# Side-chain swaps in a helical minibinder against an ACT domain-containing protein

A binder lying across a β-sheet must cover nonpolar side chains while finding partners for the polar groups it takes out of water. The target, an ACT domain-containing protein from Bacillariophycidae, posed this problem at a site formed by strands and their flanking loops and helices. Every statement on structure or binding here rests on computation, not experiment.

Target sequence: MFTARTLSRNWQRQPALKRVWLSSSTDLIINAVGKDRLGIVSDITGIVIDAGGNVGDSQAAKLGPHFSLMMMVSVPTEELTSLQSRLQSMPDMNATVFESKLGSSQFTPQIGYSAYFTLEGADHPGIVHKITAALAKAGLSIDKMETDQEIAPYGGSMLFKMRGVATAAAPLAAGFDAHKIKQEMEELGDTLNCEVSLTDVVDDRYDSSFYAG

Starting binder, 63 residues: GPFEPSAWMLELQIAQIRRFLRQLLAERRRRGGRIDPELEDLIAQLERAIARLEEQLRRVRAQ

In silico complex, binder last:
Amino acid sequence: MFTARTLSRNWQRQPALKRVWLSSSTDLIINAVGKDRLGIVSDITGIVIDAGGNVGDSQAAKLGPHFSLMMMVSVPTEELTSLQSRLQSMPDMNATVFESKLGSSQFTPQIGYSAYFTLEGADHPGIVHKITAALAKAGLSIDKMETDQEIAPYGGSMLFKMRGVATAAAPLAAGFDAHKIKQEMEELGDTLNCEVSLTDVVDDRYDSSFYAG
Amino acid sequence: GPFEPSAWMLELQIAQIRRFLRQLLAERRRRGGRIDPELEDLIAQLERAIARLEEQLRRVRAQ
């Protein structure tokens, strides 16, 4: 049994022992959105580490020219206000911080339902909100989303395209009905004069029979 | 001045918080009705944040 590198263990051991006896920690969830740029996630994690905290589970995604982040961290309680202020002062993002007493790693979300969604049609103000609100009302979250805008042939109205992946966590809510959701999304598309579809993921990378935990 | 997010950024932020909220609601269902005050507090925090961001989104869209 060849032991781990003592160099990293030695410096971490001293700060961790001192921190345990002199301060308490607060568990946080950091939610942030902003313009995607090189190093944005590293800057956020650097702020946490500089405050004497630790980074736990995180999810980050690029959505068009933007990023999104949900990150679980712990920080010394006395650093909470300073951490929030530093995050809020970043010029290129909007952050919300939640305090959690559940612990930073209590949940491993399982997918109970997954679907591809697409939209194509005339570009309307608020179309993204209308689609995302309908998906959210159906209990679906967006894991991936891409949008694209084109000028229709002959220089007419803008053609808008949206595609992505929407999921619901296991166990599914009572009354969850994928067929009804598909019908409702198609009806919304008719109202918006857009072609909307929702297609179940039947990919063998996901267990297609898994809709409840 | 303070950073003013676009409507699109607010929509993205709300969607991300709603995704986390749905995970917490699934956990609540898994517990079968036993009340955990810490889980309920976190759910409430997310719901308040969503409401605040939705109000901000309405104001941005009204400009």

Each variant was ranked against the parent, meaning the best design up to that point. Swapped residues always belong to the binder, and their contact partners to the target.

## M9R

Met9, in helix 1, lay against target Val33, Gly34 and His66. The predicted effect of M9R on binding, judged against the parent, was a large reduction. No reliable pose emerged, possibly because this patch offered no acidic partner for a partly buried guanidinium group.

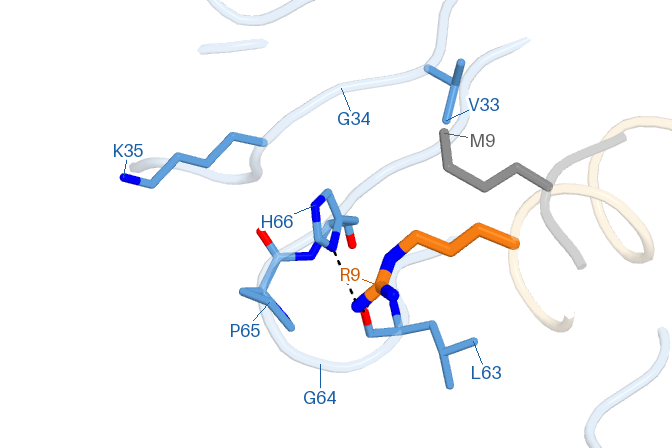
M9R near target Val33, Gly34 and His66, with the old side chain gray, the new one orange and target residues blue. Only one of the repeated predictions is pictured each time, with dashes for its possible hydrogen bonds; the text counts only contacts that most of the models share.

## L39M, Q45H and R52Q

In helix 2, Leu39 touched target Leu102, Gln45 hydrogen-bonded to the Glu99 backbone, and Arg52 grazed Thr96. In the variant with all three swaps, predicted recognition of the target was far poorer. The binder could not be placed with confidence, and no single swap could be blamed.

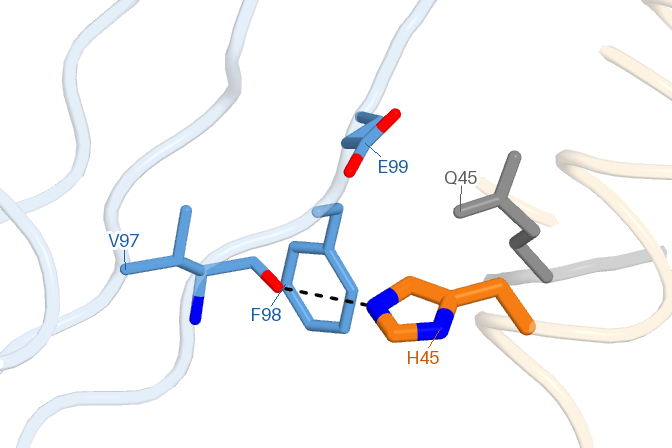
Q45H beside target Val97, Phe98 and Glu99.

## Q13M, I17V and E38D

Gln13 of helix 1 hydrogen-bonded to target Asn31, Asn94 and Thr96. One turn along, Ile17 met Asn31 and Phe98, while Glu38 of helix 2 touched Lys101. With Q13M, I17V and E38D, the modeled complex seemed more loosely bound, and its geometry was uncertain. Methionine cannot reproduce an amide's hydrogen bonds, a plausible cost, although the other swaps confounded the comparison.

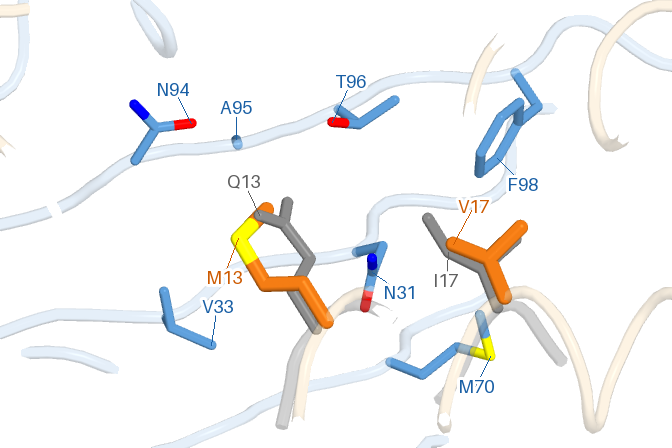
Q13M and I17V near target Asn31, Asn94, Thr96 and Phe98.

## Q13H

This swap changed Gln13 alone, which rested on target Val33 besides making its hydrogen bonds. When Q13H was modeled, the complex was strongly destabilized and had no well-defined arrangement. An imidazole can donate and accept hydrogen bonds, but the rigid ring probably could not reach the same partners.

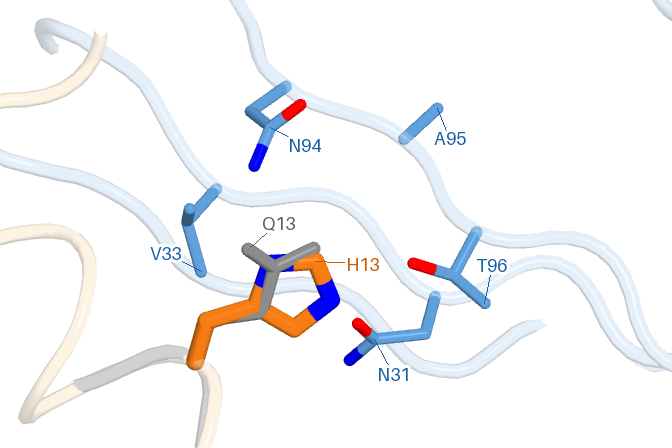
Q13H, overlaid on the parent's pose, near target Asn31, Asn94 and Thr96.

## E38D

Glu38, early in helix 2, contacted Lys101 in a target loop. On its own, E38D counted as a winner for predicted binding, and the variant became the parent. Asp38 touched both Lys101 and Leu102, while binder Met9 exchanged target Val33 for Lys35. The shorter side chain may have held its charge near the lysine with less flexibility to lose. The result also pointed to Q13M, I17V or both as the source of the earlier decline.

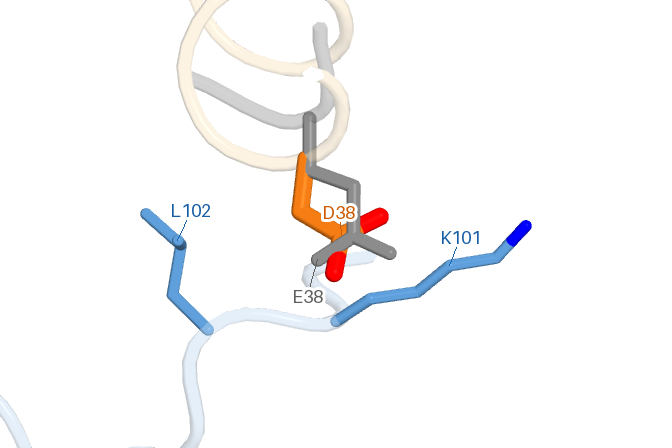
E38D beside target Lys101 and Leu102.

## E11N, L39V and R52Y

Glu11 of helix 1 and Arg52 only brushed target His129 and Thr96, respectively, whereas Leu39 sat against Leu102. The computed effect of these swaps on binding was a steep reduction, with no trustworthy pose. Valine may have been too short to reach Leu102, but its role was not separable from the two lost charges.

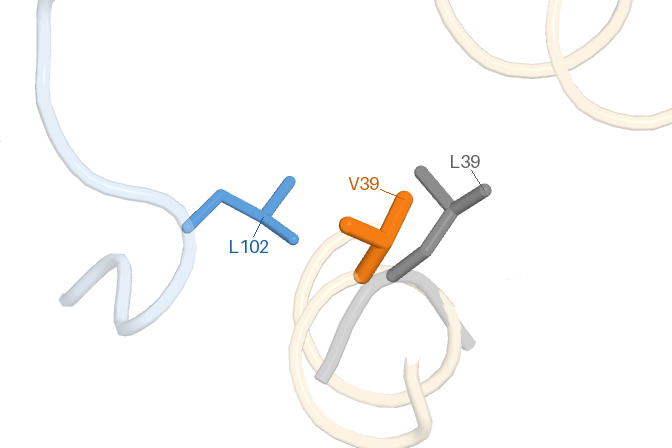
L39V, overlaid on the parent's pose, beside target Leu102.

## F3W, I17K and L39F

Phe3, in the binder's N-terminal loop, lay along target Pro91 to Asn94. Ile17 covered Asn31 and Phe98, and Leu39 met Leu102. In this variant, predicted recognition was much poorer, and the binder's position was unresolved. Placing lysine on a largely nonpolar patch was one likely cost, and crowding by the bulkier aromatics another.

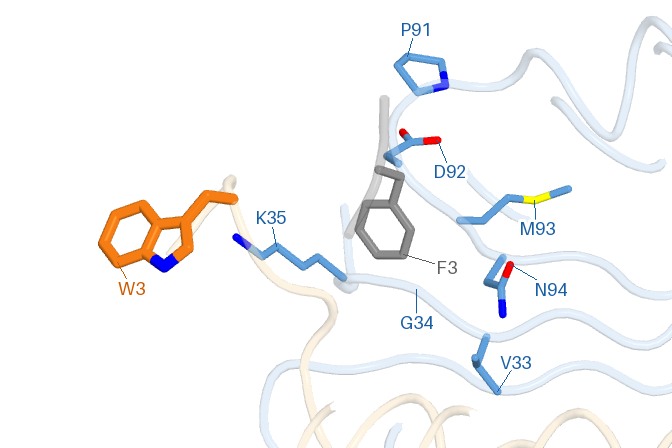
F3W, overlaid on the parent's pose, near target Pro91, Asp92, Met93 and Asn94.

## L46V

Leu46, midway along helix 2, rested on Phe98 in a target strand. With L46V, the modeled complex seemed more tightly bound, and the swap was carried forward. Val46 still touched Phe98, which binder Phe20 now also reached, and binder Gln16 gained a hydrogen bond to target Ser68. The smaller residue may have let both helices settle better onto the sheet.

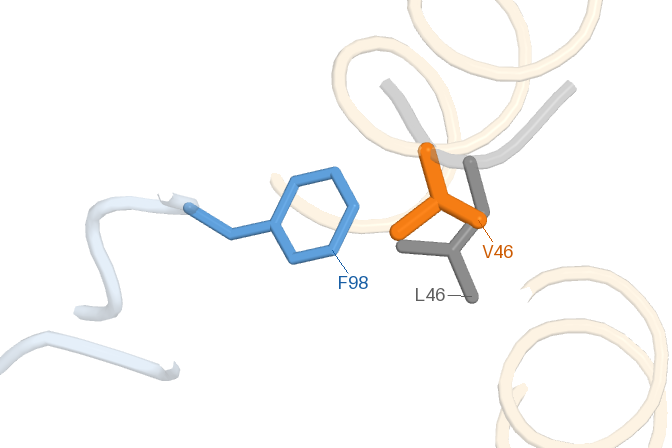
L46V against target Phe98.

## L42M

Leu42 of helix 2 touched target Ile29 and Phe107. When L42M was modeled, the complex was greatly destabilized. Met42 kept Ile29 and reached Phe98, Glu99 and Ser100, but left Phe107. These broader contacts did not explain the decline; perhaps the branched shape of leucine fitted better than a flexible chain.

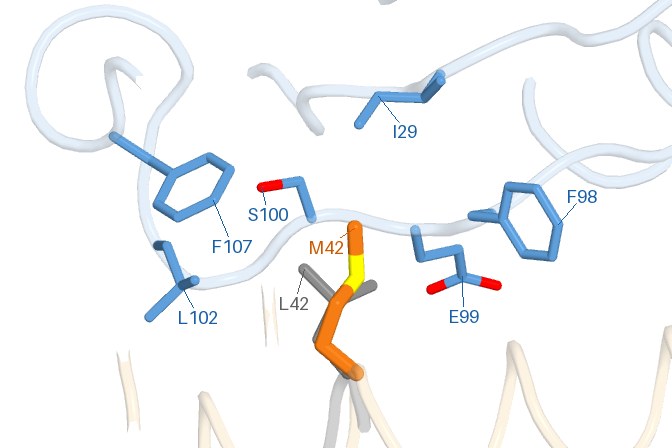
L42M among target Ile29, Phe98, Glu99, Ser100 and Phe107.

## Q16N, Q23M and Q45R

In helix 1, Gln16 hydrogen-bonded to target Ser68 and Gln23 touched Pro109; in helix 2, Gln45 bonded to the Glu99 backbone. This combination ranked as a winner for predicted binding and became the parent.

Asn16 hydrogen-bonded to the backbones of target Ala32 and Leu69 and touched Val33. Met23 nestled among Met70, Phe107 and Pro109, and Arg45 preserved the Glu99 bond. Binder Gln13 gained a bond to the target's Asn31 backbone, while binder Phe3 released Pro91, Asp92 and Met93. A short amide plausibly suited the strand backbones, and a thioether the nonpolar cluster, but no swap was tested alone.

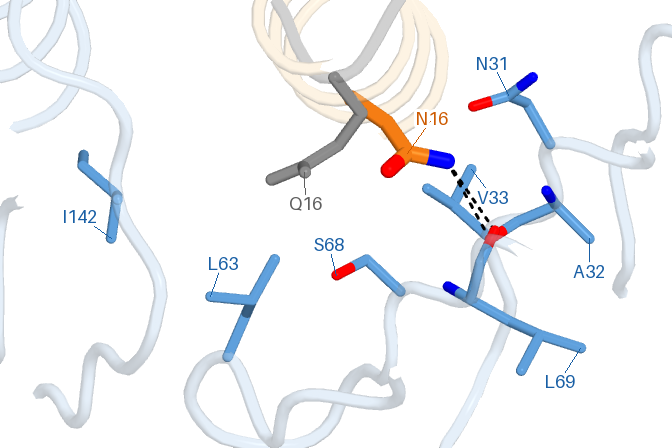
Q16N near target Ala32, Val33, Ser68 and Leu69.

## E11D, R22K and A49E

Glu11 touched target His129, and Ala49 of helix 2 touched Phe98. Arg22 of helix 1 hydrogen-bonded to the Ala136 backbone and lay against Gly139. The predicted effect of the three swaps was a large reduction in binding. Neither Asp11 nor Lys22 held a persistent contact, probably for lack of reach, and Glu49 brought a charge against Thr96 and Phe98. The salt bridge from binder Arg19 to target Asp143 also disappeared, as did the hydrogen bond from binder Trp8 to target His66.

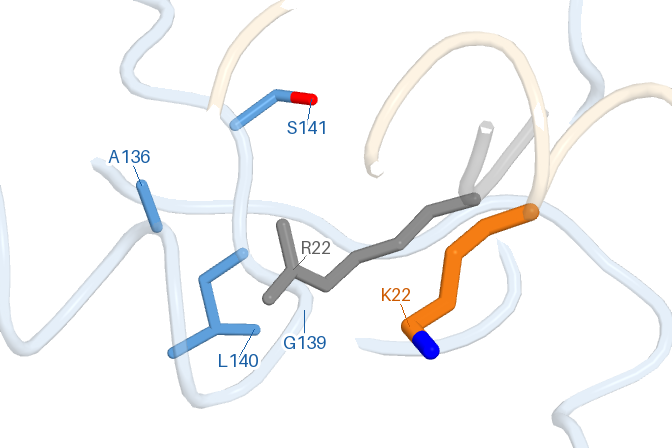
R22K near target Ala136 and Gly139.

## M23Y

Met23 occupied the cluster formed by target Met70, Phe107 and Pro109. In the M23Y variant, computed recognition was far poorer, and no dependable pose was found. A rigid phenol ring was probably too bulky for a space to which methionine could adapt.

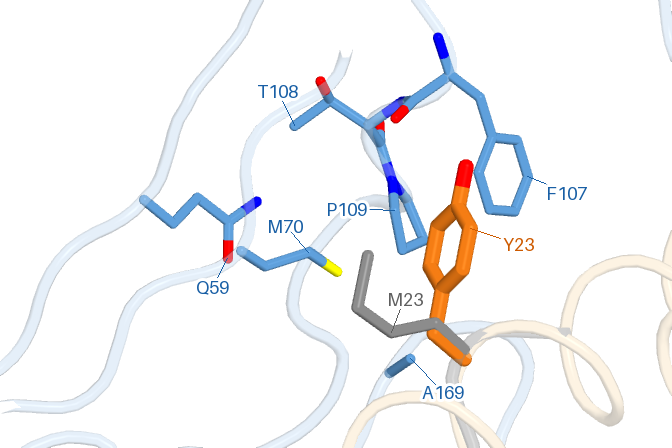
M23Y, overlaid on the parent's pose, among target Met70, Phe107 and Pro109.

## R29S

Arg29, late in helix 1, hydrogen-bonded to the backbone of target Pro171 and stretched along Leu172 and Ala173. With R29S, the modeled complex seemed much more loosely bound, and its arrangement was unclear. Serine was presumably too short to hold this loop.

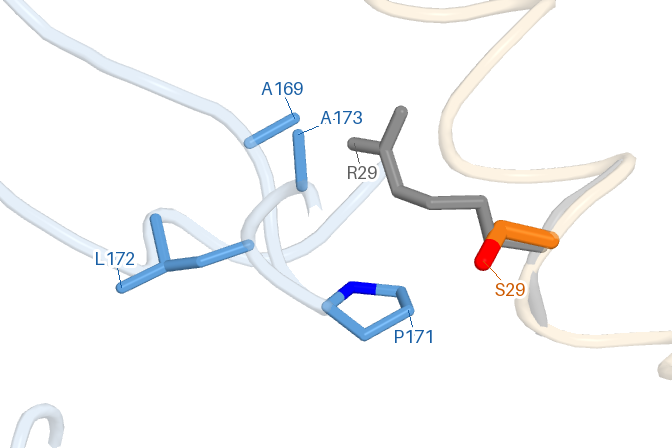
R29S, overlaid on the parent's pose, near target Pro171, Leu172 and Ala173.

## L10M, R22V and M23K

Leu10 of helix 1 skimmed target Asn94, Arg22 bonded to the Ala136 backbone, and Met23 sat in its nonpolar cluster. When these swaps were modeled, the complex was severely destabilized. Met10 made no lasting contact, Val22 touched Ala136, Leu140 and Ser141 without a hydrogen bond, and Lys23 retained only Met70. Helix 1 gained contacts at target His129 and Ala133, but binder Arg19 again lost its salt bridge. The missing polar links and the charge at position 23 may each have contributed.

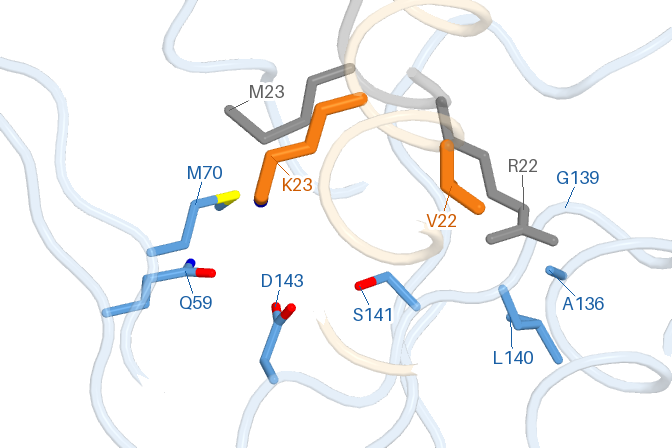
R22V and M23K near target Met70, Ala136, Leu140 and Ser141.

## M9T, I17Y and R30N

Along helix 1, Met9 touched target Val33 and Gly34, Ile17 met Asn31, Thr96 and Phe98, and Arg30 leaned on Pro171. This set was a loser for predicted binding by a wide margin. Without a credible pose the cause stayed open, although tyrosine could have crowded the sheet while the shorter residues gave up packing.

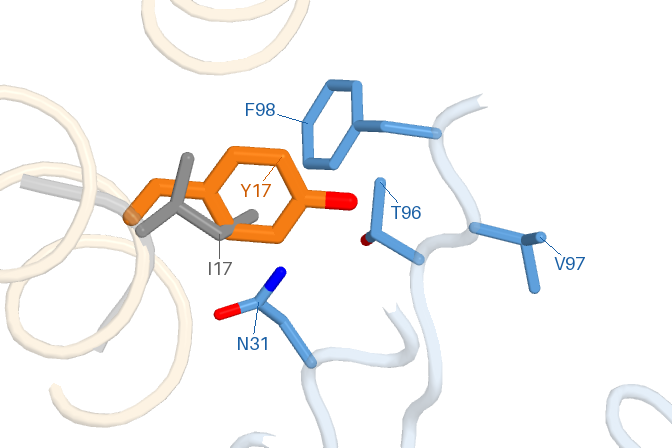
I17Y, overlaid on the parent's pose, near target Asn31, Thr96 and Phe98.

## L42T

In this parent, Leu42 lay against target Phe98. The computed effect of L42T on binding was a sharp reduction, and the binder had no settled placement. Threonine is smaller and more polar; taken with L42M, the result suggested that both the shape and the hydrophobicity of leucine mattered.

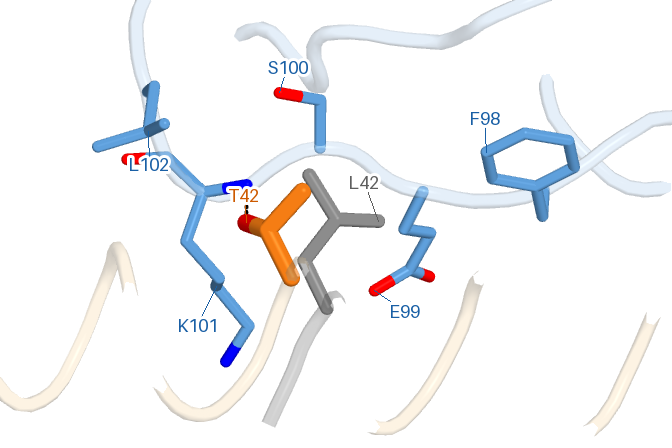
L42T near target Phe98, Ser100 and Leu102.

## L12V, Q13I and N16D

Leu12 of helix 1 touched target Val33 and His66. Gln13 bonded to Thr96 and the Asn31 and Asn94 backbones, and Asn16 to the Ala32 and Leu69 backbones. In this variant, predicted recognition was much poorer, with no reliable geometry. Neither isoleucine nor charged aspartate has a side-chain hydrogen-bond donor, so the polar network probably suffered, although L12V may have shared the blame.

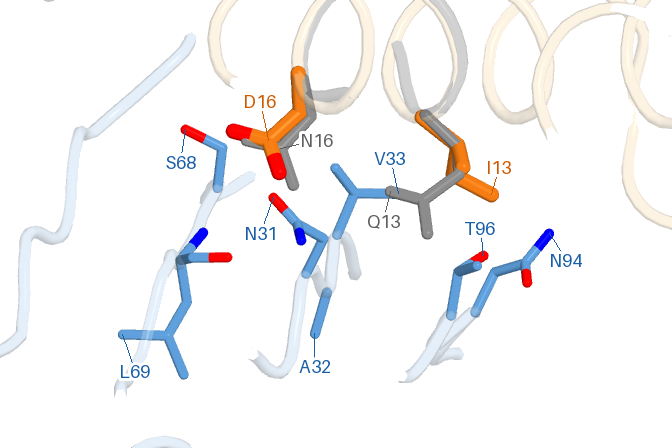
Q13I and N16D, overlaid on the parent's pose, near target Asn31, Ala32, Leu69 and Asn94.

## R19M

Arg19, midway along helix 1, formed a salt bridge with target Asp143, hydrogen-bonded to Gln59 and touched Ser141. With R19M, the modeled complex seemed far more loosely bound. Met19 lay against Met70 and Ser141 but made neither polar interaction, and binder Arg30 left target Pro171. Nonpolar contact apparently could not replace the charge pairing.

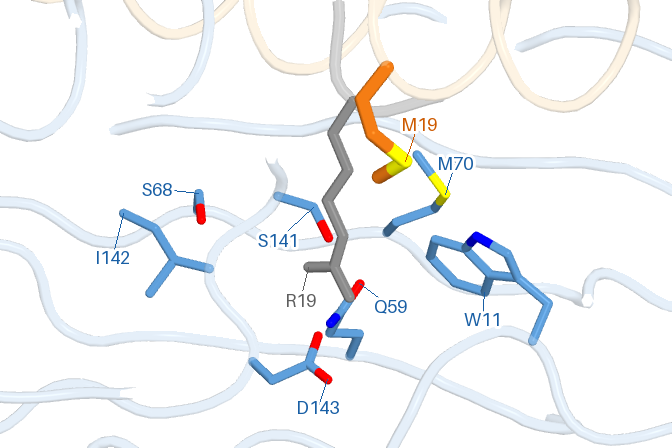
R19M among target Gln59, Met70, Ser141 and Asp143.

## The design with Q16N, Q23M, E38D, Q45R and L46V

The best design carried these five swaps and was predicted to bind far better than the starting binder, with a confidently modeled interface.

Final sequence: GPFEPSAWMLELQIANIRRFLRMLLAERRRRGGRIDPDLEDLIARVERAIARLEEQLRRVRAQ

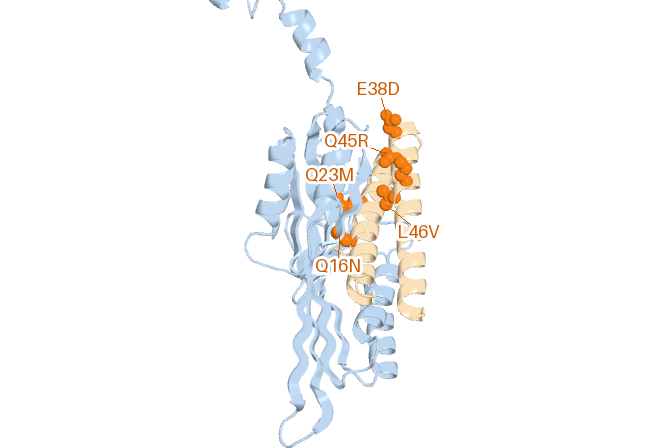
The final complex, with the target pale blue, the binder pale orange and the side chains that differ from the start as orange spheres.

## What the target wants from a binder

At the sheet, the predictions favored neutral amides at binder positions 13 and 16 that bonded to the target backbone, surrounded by nonpolar Met9, Leu12, Ile17 and Phe20. Flexible methionine at position 23 suited the cluster around target Met70. Arginines at binder positions 19, 22 and 29 reached target Asp143 and the Ala136 and Pro171 backbones, respectively, although only 19 and 29 were tested singly. On helix 2, the models preferred Asp38 beside target Lys101, and Leu42 and a compact Val46 over target Phe98.

The predictions argued against arginine at position 9, histidine at 13, tyrosine at 23, methionine or threonine at 42, and removing the arginine at 19 or 29. Less directly, combined swaps cautioned against charge at 16, 17 or 23 and nonpolar residues at 13. Side-chain length and shape appeared to matter more than touching additional target residues.